# Mutating a minibinder against a Novosphingobium IrrE-like protein

The target was an IrrE N-terminal-like domain-containing protein from an unclassified Novosphingobium; the sequence may cover just one domain.

Target sequence: MLRRIRHASAAAMIAAIAVTSAPGTSLAQPLPAPSPYLIEGNLAQCGPHPIFLDYALPDVGMATITPAGTMLVINPTRLAERPTAVQLFIFAHECGHLVTRGNEADADCWAIRIGRDQGWFTEENFPDLVADLGNTPGDFTHAPGPVRLRQLSDCFHAP

The first template, an 85-residue helical minibinder: DDDDEDEYRDVRRSAINLRSASRRVMRVRRENAGDPDVVAEANALLALYGVLLLAAADLLERRGDDDLARRTRRTVRAIRRVLAQ

The target's site spanned strand residues F52–D54, M62–T66, M71 and V73, loops around Q29–P32, A56–P58, P67–A68 and R101, and helical residues including H97 and E104. All structures and binding effects were computed, not measured. Each mutant was compared with the template, the best design up to that point, and all mutations were in the binder.

## Mutant 1: R13I, N43Q

Predicted binding was sharply reduced. In the template, R13 on helix 1 lay against target H97, and N43 on helix 2 against target Q29. Isoleucine removed a long, charged side chain and glutamine lengthened an amide. No reliable pose emerged to show which mattered.

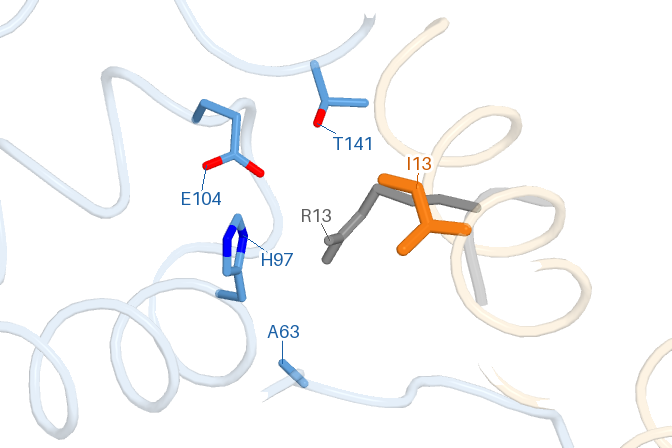
R13I overlaid on the template pose near A63, H97 and E104, with the old side chain gray, the new one orange and target residues blue. The close-ups each come from a single predicted structure, whose polar contacts are dashed; the text goes by what most predictions agree on, which may be fewer bonds.

## Mutant 2: R13Y, Y49I

This pair ranked far lower. Template Y49, on helix 2, hydrogen-bonded to target D54 and rested on M62. Isoleucine cannot make that bond, and tyrosine at 13 lacks arginine's charge and flexibility beside target H97. Either loss could explain why the binder could not be placed with confidence.

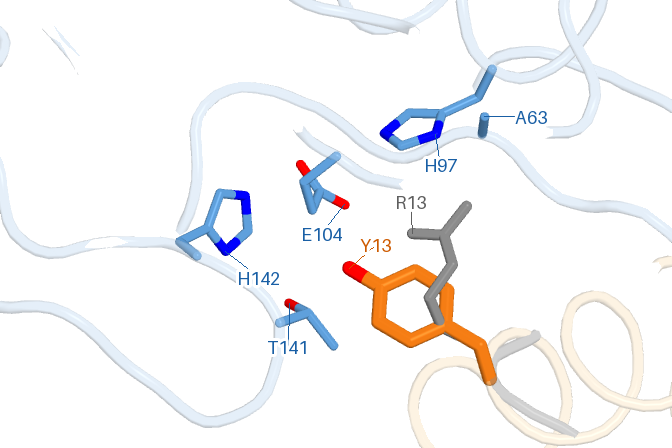
R13Y superimposed on the template pose, with target H97, E104 and H142.

## Mutant 3: L59I, L83F

Computed binding went down steeply. L59 on helix 2 had touched target P67, and L83 on helix 3 target Q29. Both replacements stayed hydrophobic but changed shape. The pose became uncertain, and the old contacts did not explain why.

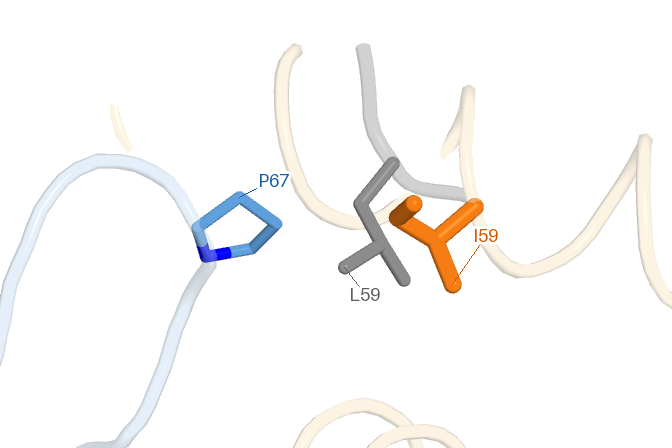
L59I beside target P67.

## Mutant 4: D6E, S14A, Y49L

The mutant scored well below the template. D6 had only grazed target R101, whereas S14, also on helix 1, sat against target T64 and I65 and hydrogen-bonded to the I65 backbone. Alanine and leucine removed the hydroxyls at 14 and 49, plausibly costing polar anchors, though no dependable pose was available to check.

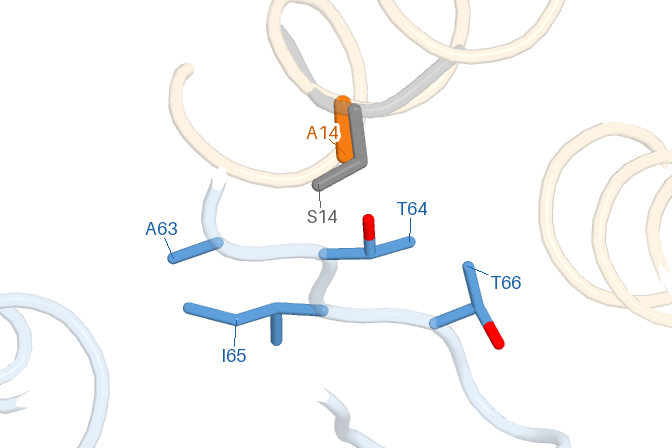
S14A overlaid on the template pose along target A63–T66.

## Mutant 5: A47H, Y49R, A84G

Predicted binding fell heavily, leaving no credible pose. Histidine added bulk where helix 2 met target Q29, and glycine may have loosened helix 3 at its faint contact with target L27. Arginine could in principle pair with target D54, but would poorly mimic the ring of Y49 against M62.

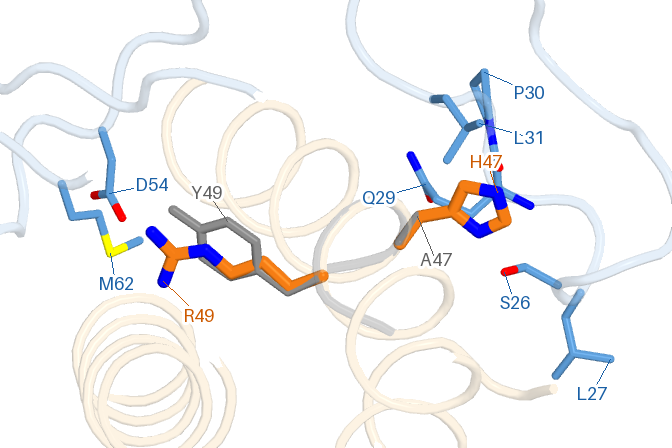
Y49R and A47H superimposed on the template pose, with target Q29, D54 and M62.

## Mutant 6: A21Q, A47T

These mutations ranked much lower. On helix 1, Q21 reached target L57 and M62, which alanine had only brushed, but T47 lost hold of target Q29. The binder shifted, gaining contacts that included a salt bridge from its R24 to target D54. Meanwhile its A44 and L48 left target P32, and its L45 left D54. The gains apparently could not make up for unseating helix 2.

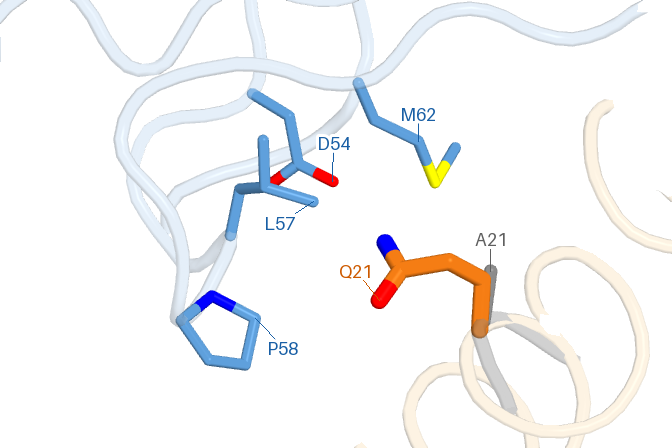
A21Q near target L57 and M62, with the old binder overlaid on the new pose.

## Mutant 7: R13V, A55M

Computed binding dropped substantially. V13 made no lasting contact, giving up target H97. M55 on helix 2 met target P67 and A68 just as alanine had, while binder L52 lost A68 and binder V11 gained target T66. Valine was probably too short, and methionine may have crowded the loop.

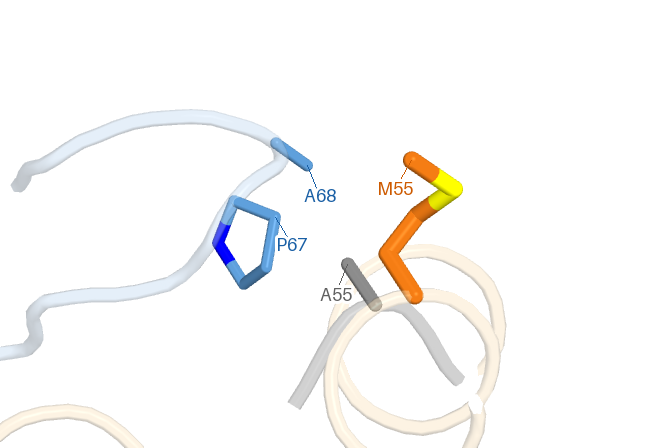
A55M against target P67 and A68.

## Mutant 8: A40S, L45I

The result ranked far below the template. S40 lost alanine's marginal contact with target Q29, while I45 still touched target D54. Along the same helix, A44 and L48 came off target P32, and A47 off Q29. Serine and β-branched isoleucine both favor helices less than the residues they replaced, which may have disturbed the fit.

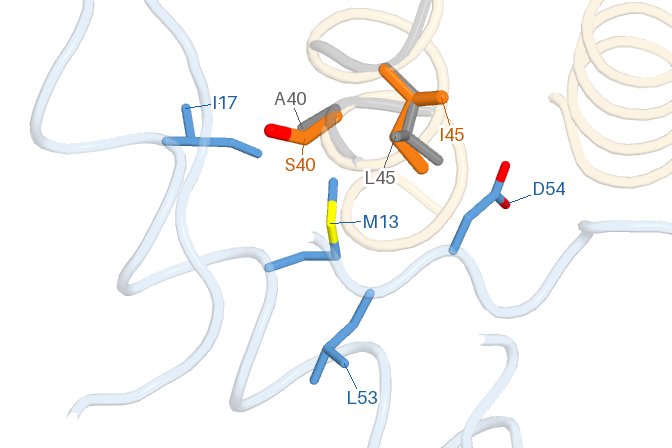
L45I and A40S with target L53 and D54, the old binder overlaid on the new pose.

## Mutant 9: D10S, Y49F

Predicted binding was greatly reduced, and no trustworthy pose remained. D10 on helix 1 had leaned on target I65 and formed a salt bridge with R101; serine is shorter and uncharged. Phenylalanine kept the ring at 49 but lacked the hydroxyl for target D54. The two effects could not be separated.

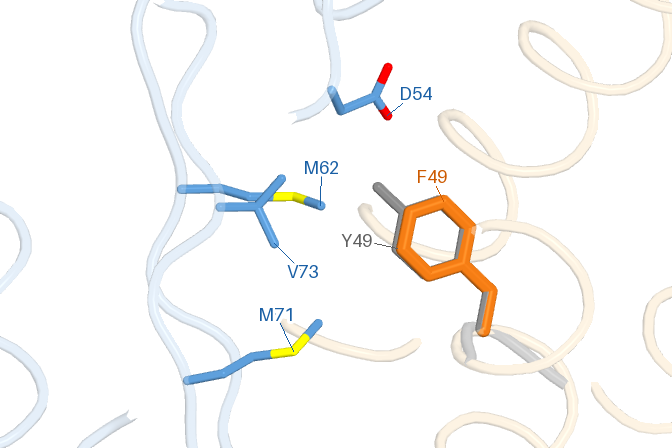
Y49F superimposed on the template pose among target D54, M62, M71 and V73.

## Mutant 10: L52T, L59I

This mutant scored far below the template. L52 on helix 2 had nestled against target A68 and M71; the smaller, more polar threonine met T66 instead. I59 kept target P67. The binder moved, with its A44 sliding from target P32 to P30, its L48 leaving P32 and its A47 leaving Q29. Poorer hydrophobic filling at 52 was a plausible cause.

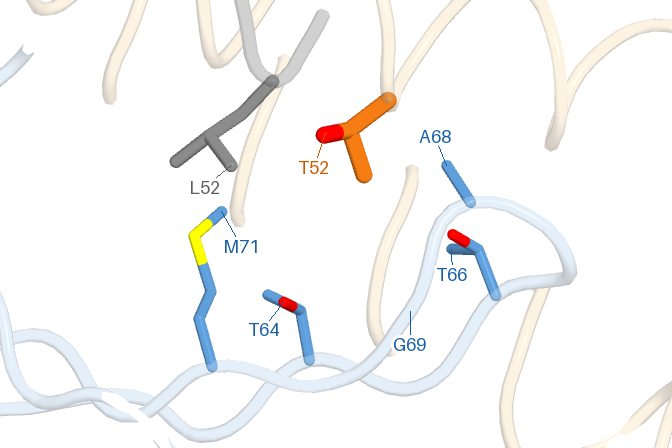
L52T near target T66, A68 and M71.

## Mutant 11: D10N, N17I, N43D

Predicted binding was improved, and this became the template. On helix 1, N17 had scarcely reached target M62, whereas I17 lay against both M62 and T64; binder A21 also settled onto M62. N10 kept target I65 and traded the R101 salt bridge for a hydrogen bond to that residue's backbone. D43 stayed against target Q29. Better nonpolar coverage of M62 was an attractive explanation, but no mutation was tested alone.

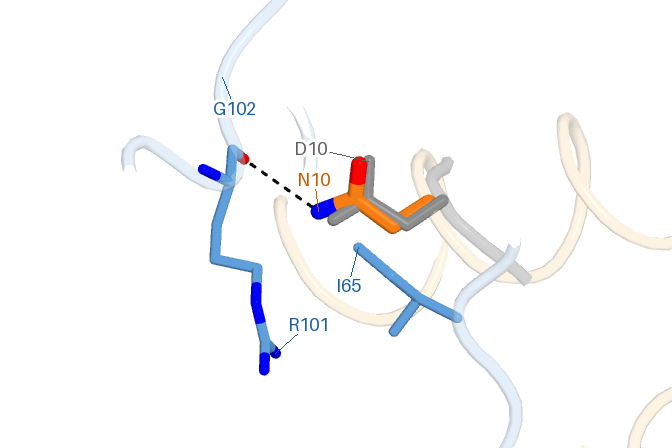
D10N beside target I65, R101 and G102.

## Mutant 12: D43F, L46K, L52I

Computed binding went down markedly from the new template. F43 lost target Q29, I52 kept target M71 but not A68, and position 46 on helix 2 had no lasting contact before or after. The pose changed: binder N10 left target I65, and both R9 and N10 lost their bonds to the target R101 backbone. Binder D6 reached target G102 and N103 but also neared D106, a likely source of charge repulsion.

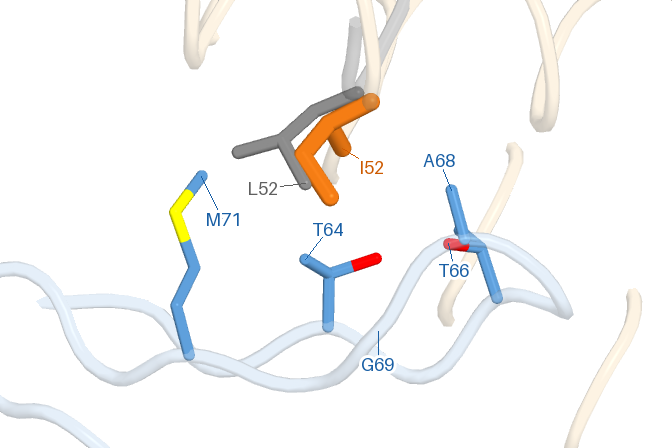
L52I near target A68 and M71, with the old binder overlaid on the new pose.

## Mutant 13: L45Y, A47S

The pair ranked much lower and could not be docked convincingly. L45 had rested on target D54, and in this template A47 only skimmed the target's L27–L31 loop. Tyrosine may have been too bulky against the strand, and serine may have weakened helix 2.

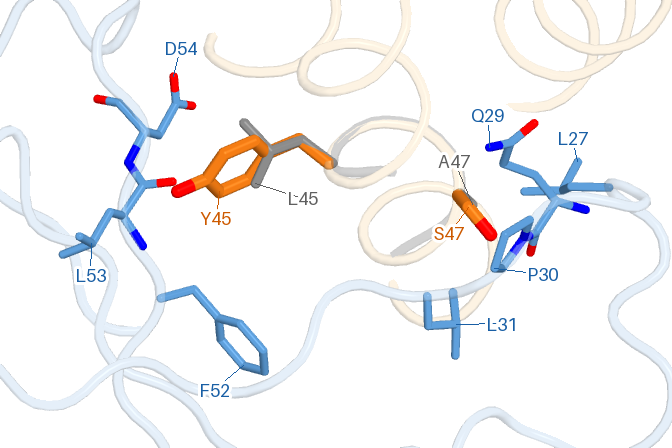
L45Y and A47S superimposed on the template pose, with target Q29, F52 and D54.

## Mutant 14: L18F, A21Q, D43E

Predicted binding suffered a large drop. Template L18 on helix 1 touched target T64, A21 touched M62, and D43 touched Q29. Every replacement was larger, so crowding was possible, but the pose was too uncertain to locate any clash.

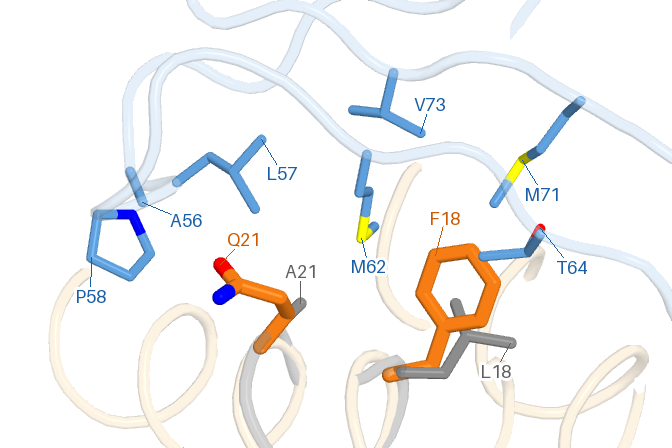
L18F and A21Q overlaid on the template pose near target L57, M62 and T64.

## Mutant 15: L18I, A44S, Y49F

This combination scored well below the template, with no reliable pose. Isoleucine changed the branching against target T64, and serine put a hydroxyl against target P32. Y49, which now touched target M71 as well as M62, again lost the group that bonded to D54.

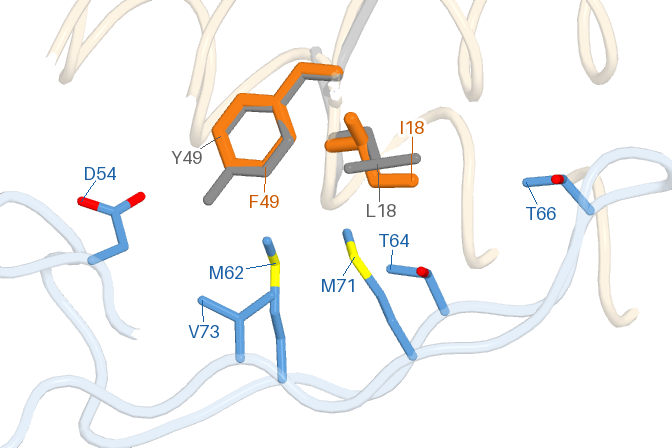
Y49F and L18I superimposed on the template pose, with target D54, M62, T64 and M71.

## Mutant 16: R24S, A44G

Computed binding went up, and both mutations were kept. R24 on helix 1 had lain against target A56 and P58; the compact serine retained P58 and hydrogen-bonded to the A56 backbone. G44 only brushed target Q29, P30 and P32, where alanine had sat firmly on P32. The new bond may have helped, or glycine may have eased a tight fit; neither was isolated.

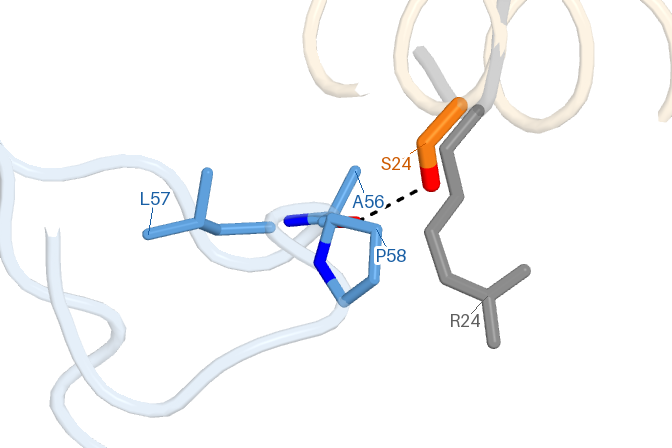
R24S beside target A56, L57 and P58.

## What the predictions favor at this site

Mutant 16 was the best design, carrying D10N, N17I, R24S, N43D and A44G. It ranked far above the starting design, with a confidently predicted interface.

Final sequence: DDDDEDEYRNVRRSAIILRSASRSVMRVRRENAGDPDVVAEADGLLALYGVLLLAAADLLERRGDDDLARRTRRTVRAIRRVLAQ

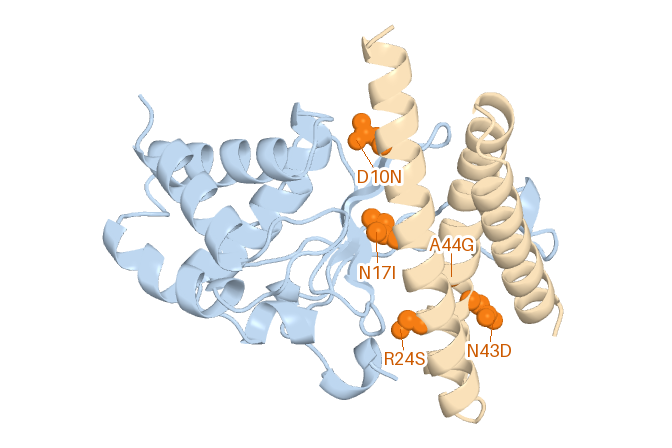
The final complex, with the target pale blue, the binder pale orange and side chains that differ from the start as orange spheres.

The predictions favor a hydrophobic center: binder I17, L18 and A21 over target M62 and T64, L48 and L52 around target M71, and V11, A55 and L59 at the target's P67 loop. Binder L45 beside target D54, and D43 and A47 beside Q29, extended this surface.

Around it, they favor well-placed polar groups. Binder N10, S14 and S24 hydrogen-bonded to the target backbone at R101, I65 and A56, respectively, and Y49 bonded to D54 while covering M62 and M71. In the final model, binder R13 bonded to target H97 and the A63 backbone and formed a salt bridge with E104.

The changes to avoid appear to be replacing R13 or Y49, removing the hydroxyl at 14, swapping the interface leucines for β-branched or aromatic residues, and enlarging positions 21, 43, 44, 47 or 55. Every mutant combined several mutations, so these preferences remain inferences.